# Mutating an antibody Fv against a Hydrogenophaga multiubiquitin domain-containing protein

The target is a multiubiquitin domain-containing protein from an unclassified Hydrogenophaga, or possibly one domain of it: MTAENTSAAKDSDRKQVYKITIDKVHFDVLQPLISGAALLQLAGKVPVDQFGVYIKRKGAQPERIGLDEDVDLREPGVEHFVTLPLDQTEG

The starting Fv, with its heavy (H:) and light (L:) chains each numbered sequentially: VH: DVKLVESGGGLVKPGGSLKLSCAASGFTFSIYIMSWVRQTPEKRLEWVAIILPDGKNKYYSDSVKGRFTISRDNAKNTLYLQMSSLKSEDTAMYYCTRQQRPRGTGSGFDYWGQGTSVTVSS VL: DIQMTQSPASLSASVGETVTITCRASGNILNFLAWYQQKQGKSPQLLVYNANKLEDGVPSRFSGSGSGTQYSLKINSLQPEDFGSYYCQHSLSSPYTFGGGTKLEIK

Predicted complex (target, then binder):
């Protein structure tokens, strides 16, 4: 019948779906914090050390997100991301 | 269901060449990241190469870079590994592997073929 | 390159026991960690991905845990079919390095 045994403990902790784009492709994220590495993996940009990921905010230059840096999807303007292959191989 | 079948292994002298194939079935091959992983006689697992769905983005371990070429033919559902300048340390069982489709979390290699054996010996 | 140090290299245990295998990464791998089981004469099979997510069809007596540089695979109430070799692997960066393996034998 229902497959939601794990969610029955706290009804007030409704799961939220955060809708984002990466390179104009839509994704759903089920938690408010996501790292640069997780964004790259979600977009299929692996190995993740071969790509940069950037947040696009209205009226600003894209800002690079570190692989271990979390972004908060609850914050306004944290919705659109772009990726770029790294041009240089660093050994 | 999902099947990965490697072929093309054998005995080869140092400096020789071999081309491995992996026939894929039971899934939409063209949308999956594919990889080669080898297992040495000492039972160590070593990642060899990965190729993204477009067939153009390819990455190699340092031990094979410049000597091995991973490729894919999405129309034939086949993954390849062209090996050249083979060394004794390339002796291993070679596995074709498929990477899980990502879901906002990490991924592993969820299907492995039975492997094809490569022996590099004088 | 991120190195994976897996321990123990071998382990003897009885059916019904609980065992823990560990992997240490030489740098933070951000939970990009998988565990594989390999039975004698067979190919590896995925057990755990993203450090703590069970692959479909894997019994719940298996569990993965850890973060950063320290990760563990726990097998509760060992069954006869659990004996074999276990490997961890990171997939954060090239190369996707494996641990050295743990051979789990019946006592």
């Amino acid at each position: 019948m229902t497959a939601e045994n794990t969610s029955a403990a706290k009804d007030s902790d409704r799961k939220q779906v955060y809708k984002i784009t990466i390179d104009k492709v839509h994704f759903d994220v089920l938690q408010p914090l996501i790292s640069g590495a997780a964004l790259l993996q979600l977009a299929g940009k692996v190995p993740v050390d071969q790509f940069g990921v950037y947040i696009k905010r209205k009226g600003a230059q894209p800002e690079r997100i570190g692989l271990d840096e979390d972004v908060d999807l609850r914050e306004p303007g944290v919705e659109h991301f772009v990726t770029l292959p790294l041009d240089q191989t660093e050994g | 269901d999902v099947k990965l079948v490697e072929s093309g292994g054998g005995l080869v002298k140092p400096g020789g060449s071999l081309k491995l194939s992996c026939a894929a079935s039971g899934f939409t091959f063209s949308i999956y990241i594919m990889s080669w992983v080898r297992q040495t006689p000492e039972k160590r697992l070593e990642w060899v190469a990965i190729i993204l769905p477009d067939g153009k983005n390819k990455y190699y371990s340092d031990s094979v870079k410049g000597r091995f070429t991973i490729s894919r033919d999405n129309a034939k559902n086949t993954l390849y590994l062209q090996m050249s300048s083979l060394k004794s340390e390339d002796t291993a069982m070679y596995y074709c592997t498929r990477q899980q489709r990502p879901r906002g979390t990490g991924s592993g290699f969820d299907y492995w073929g039975q492997g094809t054996s490569v022996t590099v010996s004088s | 390159d991120i190195q994976m140090t897996q321990s123990p290299a071998s382990l003897s245990a009885s059916v019904g026991e609980t065992v823990t295998i560990t992997c240490r990464a030489s740098g933070n791998i951000l939970n990009f960690l998988a565990w594989y089981q390999q039975k004698q004469g067979k190919s590896p099979q995925l057990l755990v991905y993203n450090a703590n997510k069970l692959e479909d069809g894997v019994p719940s007596r298996f569990s993965g845990s850890g973060s950063g540089t320290q990760y563990s695979l726990k097998i509760n109430s060992l069954q006869p079919e659990d004996f074999g070799s276990y490997y961890c692997q990171h997939s954060l960066s090239s190369p996707y390095t494996f641990g050295g393996g743990t051979k789990l034998e019946i006592k």

Every structure here is computed rather than measured, and each effect rests on how a prediction rates the interface.

Round 1. We begin with H:I33P, in CDR-H1, where the isoleucine only grazes target residues G44 and V46. The mutation is predicted to boost binding and becomes the baseline. The proline packs against V46, and H:L52 gains contact with V46 and F51, although H:P102 leaves Q41 and L42. A compact, rigid ring probably lets the neighboring loops settle closer to this hydrophobic patch.

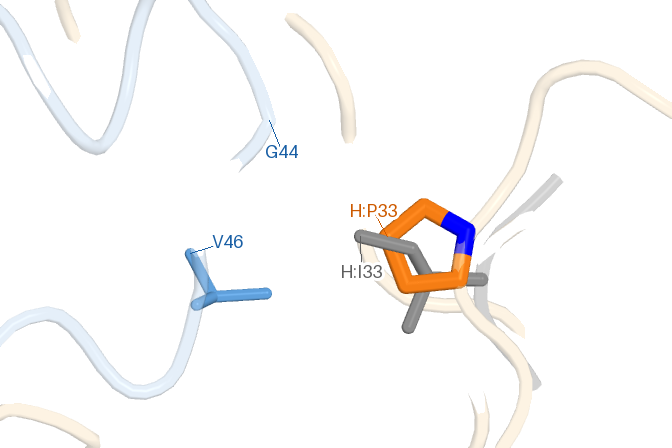
H:I33P beside G44 and V46, with the old side chain in gray, the new one in orange and target residues in blue. Throughout, dashed lines are the polar contacts of just the one model drawn; the text goes by what most predictions agree on, which may be fewer bonds.

Round 2. Next comes H:G104L, in CDR-H3, at a glycine that brushes target Q41 and L42. It scores far below the baseline and is dropped. The model cannot place the binder with confidence, so we have no new contacts to read. Perhaps the loop, in its present shape, has no room for a leucine.

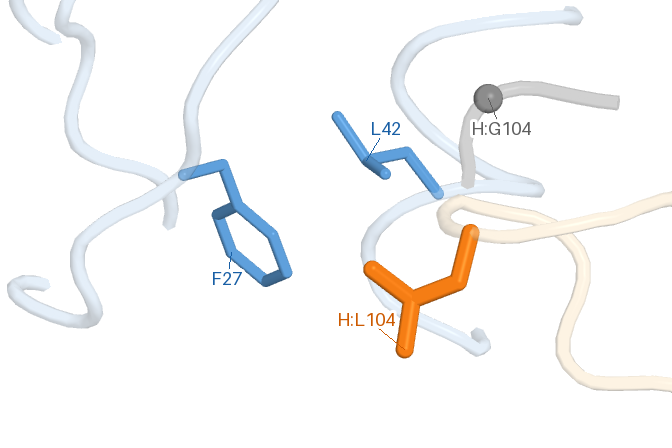
H:G104L near target F27 and L42, with the variant superposed on the earlier design's pose.

Round 3. H:L52N, in CDR-H2, replaces the leucine resting on target V46 and F51. The change is predicted to be harmless but no better, so we keep leucine. Asparagine hydrogen-bonds to the V46 backbone, while H:P33 and H:P53 reach G44 and H:N57 reaches F51. These gains seem to balance the hydrophobic packing given up.

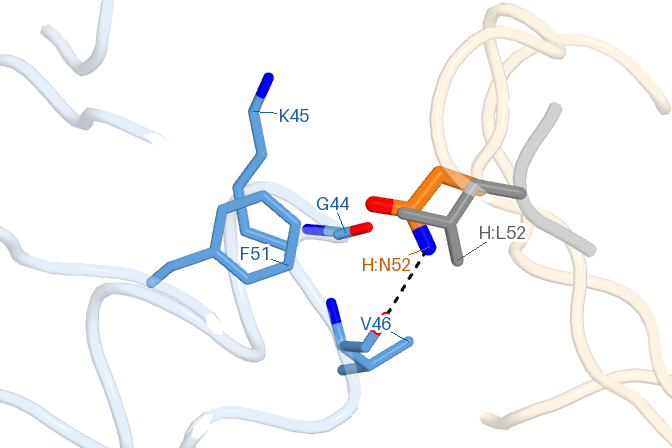
H:L52N with target G44, K45, V46 and F51.

Round 4. We turn to CDR-L1 with L:L30R, where the leucine lies against target L67 and D68. This is predicted to diminish binding sharply, and the baseline stays. Arginine might seem a natural partner for aspartate, yet no reliable pose emerges. One possibility is that this arrangement depends on the nonpolar contact with L67.

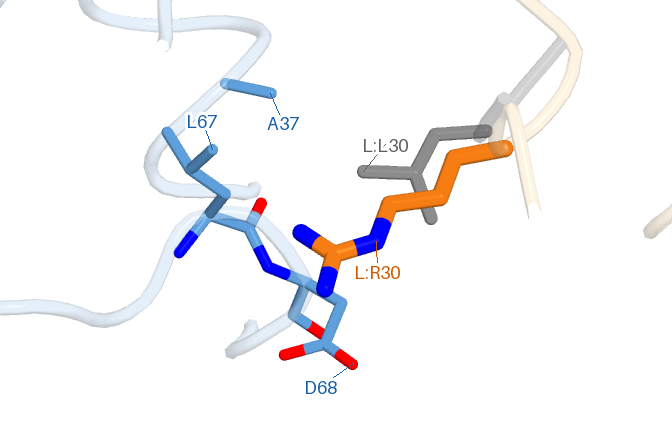
L:L30R near target A37, L67 and D68, with the variant overlaid on the earlier design's pose.

Round 5. Now take H:L52Y/H:Y59W/H:R101H/L:L92F. H:L52 contacts target V46 and F51, H:Y59 covers P47, Q50 and F51, and H:R101 skims L42 and G44. L:L92 packs on V48 and shares a backbone hydrogen bond with it. The set comes out far behind in the prediction and is discarded. The three larger aromatics keep their partners and even add hydrogen bonds or packing, while the histidine finds no steady contact. Elsewhere, H:P33 loses V46, H:I50 loses P47 and L:L30 loses L67. The added bulk may push neighbors off the surface, but we cannot single out one mutation.

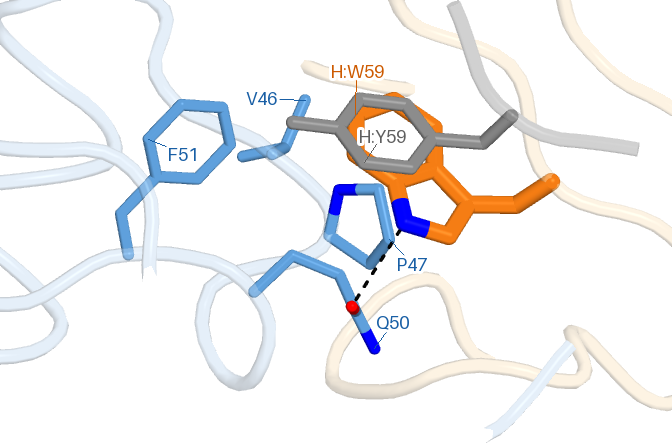
H:Y59W with target V46, P47, Q50 and F51.

Round 6. L:F32V concerns a CDR-L1 phenylalanine that spans target A37, Q41 and V48. Valine is predicted to be very harmful, and we keep the ring. The complex no longer has a dependable pose. A short, branched side chain probably cannot bridge those three residues.

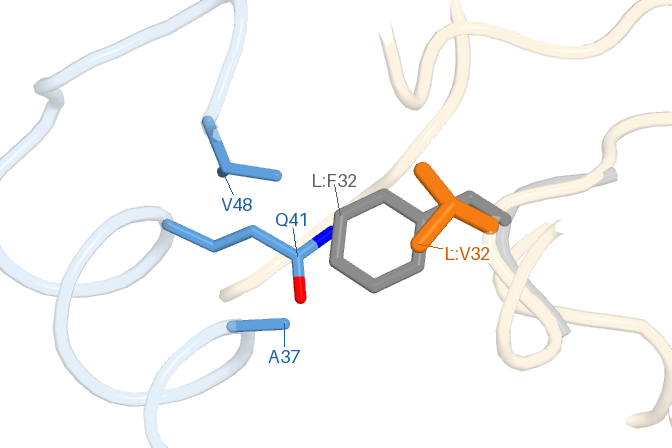
L:F32V with target A37, Q41 and V48.

Round 7. H:Q99N shortens a glutamine at the base of CDR-H3 that makes only glancing contact with target V46. It scores far below the baseline and is set aside. Again the pose is uncertain, and so faint a contact hardly explains the loss. The position may need enough side chain to fill space or support the loop.

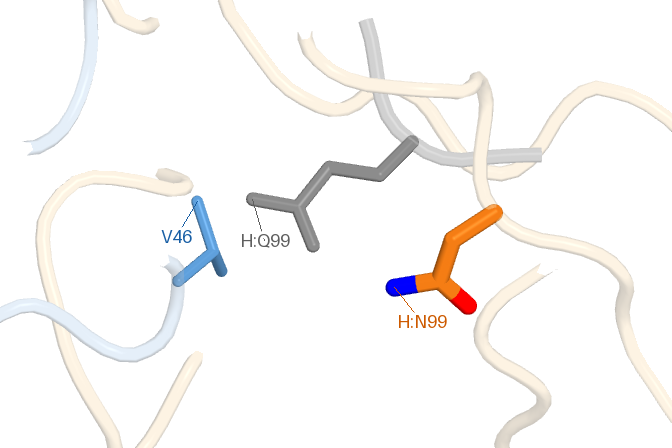
H:Q99N beside target V46.

Round 8. Consider H:L52N/H:P102Y/H:G104L/L:Y96W. Going in, H:L52 sits on target V46 and F51, H:P102 has no stable partner, H:G104 brushes Q41 and L42, and L:Y96, in CDR-L3, rests on P47. The combination comes out ahead in the prediction, and all four mutations enter the baseline. The pose shifts. H:N52 bonds to the V46 backbone, H:Y102 packs on M1 and L42, H:L104 reaches A3, E4 and Q31, and L:W96 covers both V46 and P47. H:I50, H:P53 and H:N57 also gain contacts, while L:L30 releases L67 and L:F32 releases V48. Notice that H:G104L was damaging alone. Its companions may reshape the loop enough to make room, though no single mutation can take the credit.

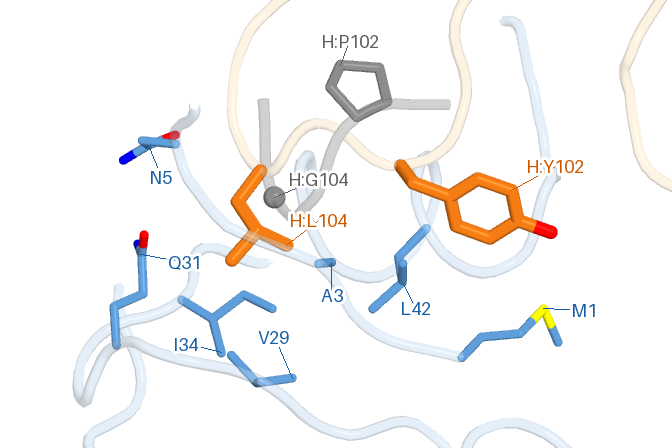
H:G104L/H:P102Y with target M1, A3, N5, V29, Q31, I34 and L42, the old binder superposed on the new pose.

Round 9. We revisit L:L30R, with the leucine now touching only target D68. The variant scores level with the baseline and is not retained. Arginine forms a salt bridge with D68, and H:L104 trades E4 for A38. With the L67 contact already gone, the leucine plausibly has less to lose than in round 4, and an exposed salt bridge often adds little because it competes with water.

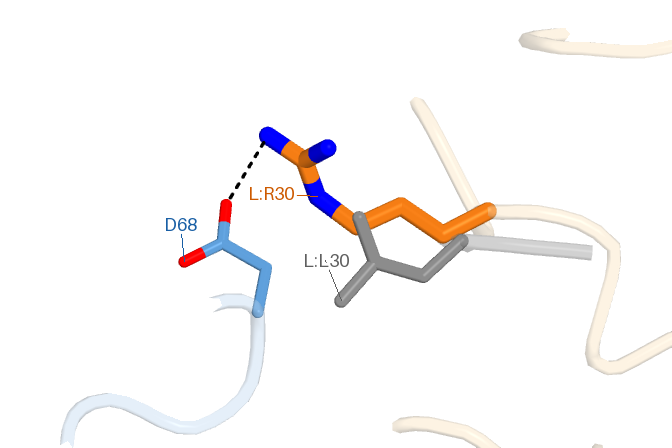
L:L30R beside target D68.

Round 10. H:Y59D replaces the CDR-H2 tyrosine lying across target P47, Q50, F51 and Q88. The mutation is predicted to diminish binding greatly, so tyrosine stays. Aspartate scarcely reaches P47 and Q50, and a new contact between H:L104 and L42 does not compensate. The likely cost is the broad ring face, which suits proline and phenylalanine much better than a small charged group does.

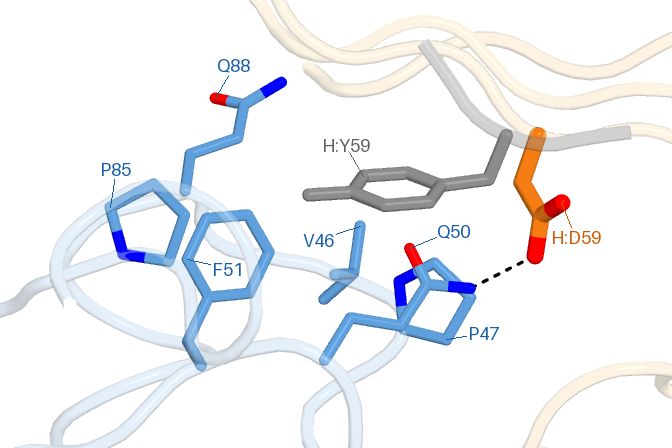
H:Y59D with target V46, P47, Q50, F51, P85 and Q88.

Round 11. The next set is H:N57F/H:T105V/H:S107Q/L:L92D. H:N57 packs against target F51 and H:T105 against N5. H:T105 and H:S107 both bond to Q41 through their backbones, and the serine adds a side-chain bond. L:L92 lightly touches P47, V48 and D49. Together the mutations are predicted to be very harmful, and none is kept. No trustworthy pose remains. Disturbing the bonds to Q41 or placing a negative charge near D49 could each contribute, but this round cannot separate them.

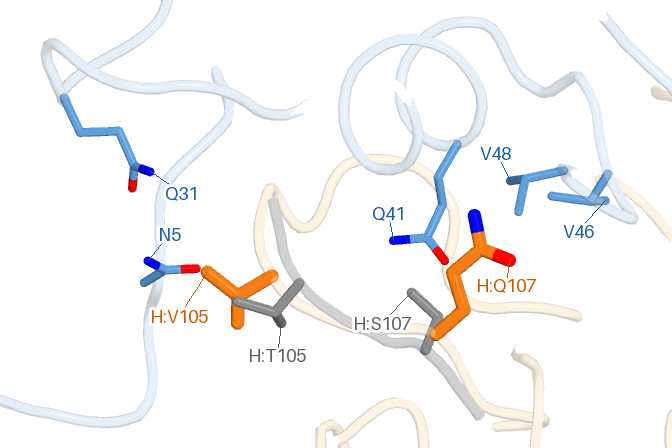
H:T105V/H:S107Q near target N5, Q31, Q41, V46 and V48, with the variant overlaid on the earlier design's pose.

Round 12. In H:R101N/H:S107Y/L:F32M/L:L54T, the starting arginine bonds to the backbone of target L42 and A43 and packs on G44. The serine bonds to Q41, the phenylalanine touches A37, and L:L54, in CDR-L2, has no lasting contact. The variant falls far behind in the prediction and is dropped. H:N101 only skims the surface, H:Y107 packs on Q41 without the hydrogen bonds, L:M32 moves to V48, and L:T54 stays clear. H:Y102 and H:L104 also lose contacts with the target's N-terminus. A general loosening of CDR-H3 is a plausible cause.

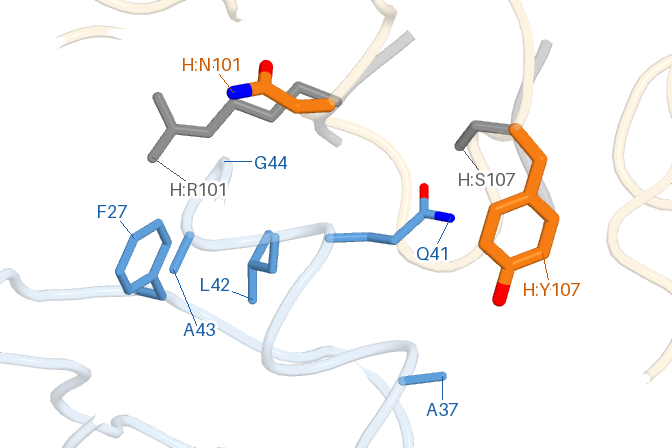
H:R101N/H:S107Y with target F27, A37, Q41, L42, A43 and G44.

Round 13. H:R101V changes that arginine alone, with its bonds to target L42 and A43 and its contact with G44. The predicted effect is neutral, and the baseline keeps arginine. Valine packs on G44 and V46, while H:Q100 and H:Y102 make new backbone bonds to Q41. H:Y60 gains G91, but H:I50, H:P53 and H:N57 each lose a contact. The arginine's bonds thus appear replaceable when the loop finds other anchors.

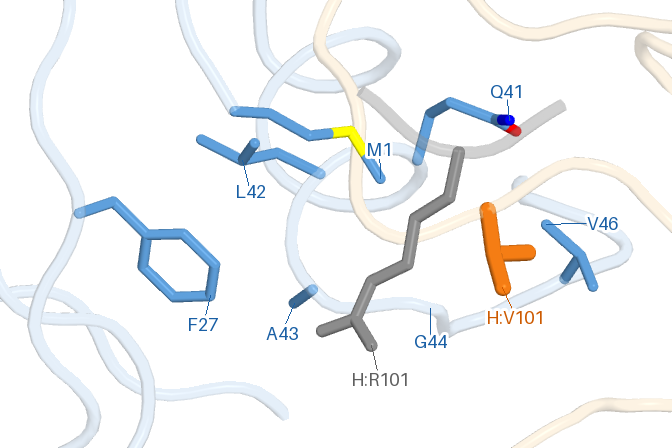
H:R101V with target M1, F27, Q41, L42, A43, G44 and V46.

Round 14. Now we try H:I50P/H:Y59W/H:S107V/L:L92N. H:I50 packs on target V46 and P47, H:Y59 covers P47, Q50, F51 and Q88, H:S107 bonds to Q41, and L:L92 grazes P47 through D49. This set scores far below the baseline, which stands. The model settles on no convincing pose. Proline could distort the strand leading into CDR-H2, and valine lacks the serine's hydroxyl, but the cause remains unresolved.

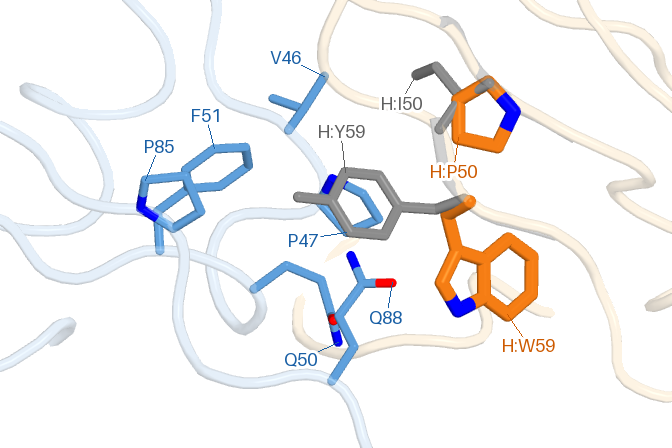
H:Y59W/H:I50P near target V46, P47, Q50, F51, P85 and Q88, with the variant superposed on the earlier design's pose.

Round 15. H:Q99F returns to the base of CDR-H3, where the glutamine now just brushes target Q41. Phenylalanine is predicted to be helpful and joins the baseline. The ring packs on both Q41 and V46, and H:R101 adds contact with A43. This comes despite H:I50 losing V46, H:Y102 losing M1 and H:L104 losing A3. Together with round 7, it suggests a space that a large nonpolar side chain fills well and a shorter polar one fills poorly.

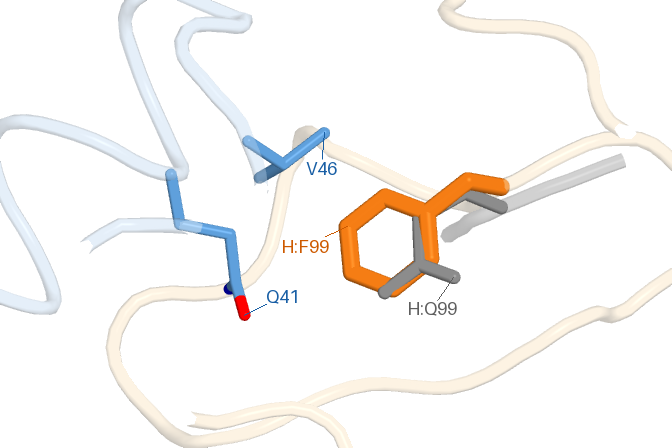
H:Q99F with target Q41 and V46.

Round 16. H:N52I replaces the asparagine that bonds to the backbone of target V46. The prediction puts it even with the baseline, so asparagine remains. Isoleucine gives up the bond and packs on K45, V46 and F51. As in round 3, a hydrogen bond and modest hydrophobic packing seem interchangeable here.

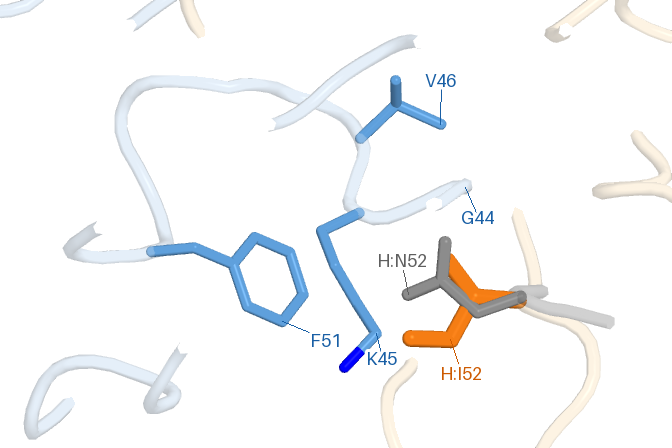
H:N52I with target G44, K45, V46 and F51.

Round 17. H:K58Y alters a CDR-H2 lysine in passing contact with target E90. It is predicted to be harmless, without any gain, and is not carried forward. The tyrosine finds no consistent partner, so this position probably contributes little. The backbone bond between L:L92 and V48 also disappears, at no evident cost.

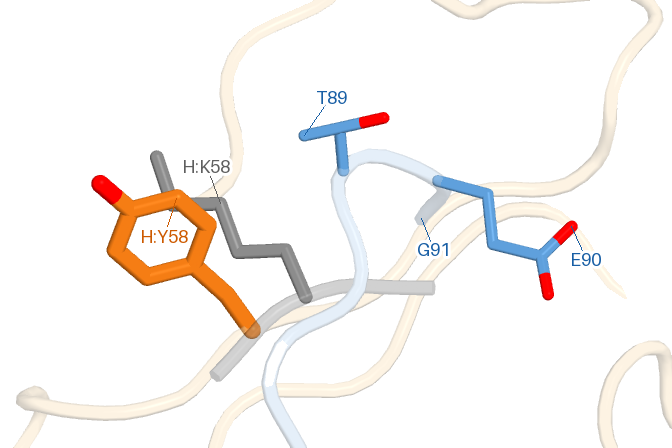
H:K58Y near target T89, E90 and G91.

Round 18. H:R103N changes a CDR-H3 arginine whose backbone bonds to target Q41. The mutation is predicted to diminish binding, and we keep arginine. Asparagine preserves that bond, but the backbone bonds from H:S107 to Q41 and from L:L92 to V48 are lost. Since the latter went without penalty in round 17, a subtle change in how the loop meets Q41 is the likelier explanation.

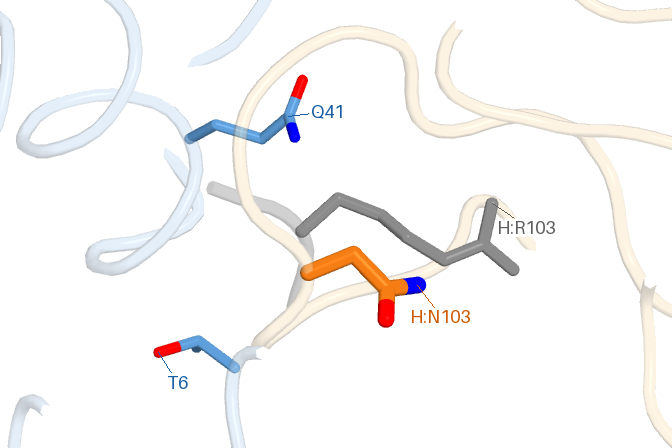
H:R103N with target T6 and Q41.

The best design is the baseline from round 15, carrying H:I33P/H:L52N/H:Q99F/H:P102Y/H:G104L/L:Y96W. It scores far above the starting Fv, and its interface is predicted with confidence.

Its sequence is: VH: DVKLVESGGGLVKPGGSLKLSCAASGFTFSIYPMSWVRQTPEKRLEWVAIINPDGKNKYYSDSVKGRFTISRDNAKNTLYLQMSSLKSEDTAMYYCTRFQRYRLTGSGFDYWGQGTSVTVSS VL: DIQMTQSPASLSASVGETVTITCRASGNILNFLAWYQQKQGKSPQLLVYNANKLEDGVPSRFSGSGSGTQYSLKINSLQPEDFGSYYCQHSLSSPWTFGGGTKLEIK

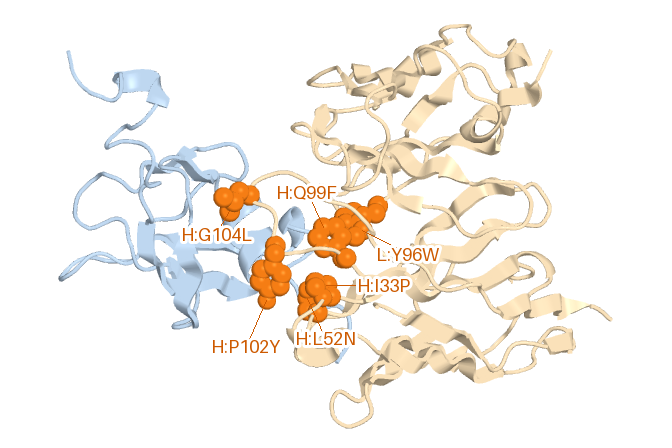
The whole final complex, with the target in pale blue, the binder in pale orange and side chains that differ from the start as orange spheres.

So what does this target want? The predictions favor a binder centered on the stretch from Q41 to F51, with nonpolar surfaces around V46 and P47. That means a compact proline at H:33, a large ring at H:99 reaching both Q41 and V46, and tyrosine at H:59 across P47, Q50 and F51. H:I50 and L:W96 complete this cover, although the tryptophan was only tested in combination. On the other side, phenylalanine at L:32 is favored against A37.

The favored polar contacts largely involve backbone atoms. The main chain of H:R103, H:T105 and H:S107 gathers around Q41, while CDR-L3 bonds to V48 and D49. There is latitude at H:52, which takes asparagine or an aliphatic side chain, at H:101, which takes arginine or valine, and at the peripheral H:58.

The predictions argue against shrinking H:Y59, L:F32 or the residue at H:99, and against swapping H:R103 for asparagine. They also counsel caution with several bulky additions around the central patch at once, and with replacing H:S107, though that evidence comes only from combined mutations. Leucine at H:104 and arginine at L:30 are tolerated only after the pose shifts, so each needs judging in the design that will carry it.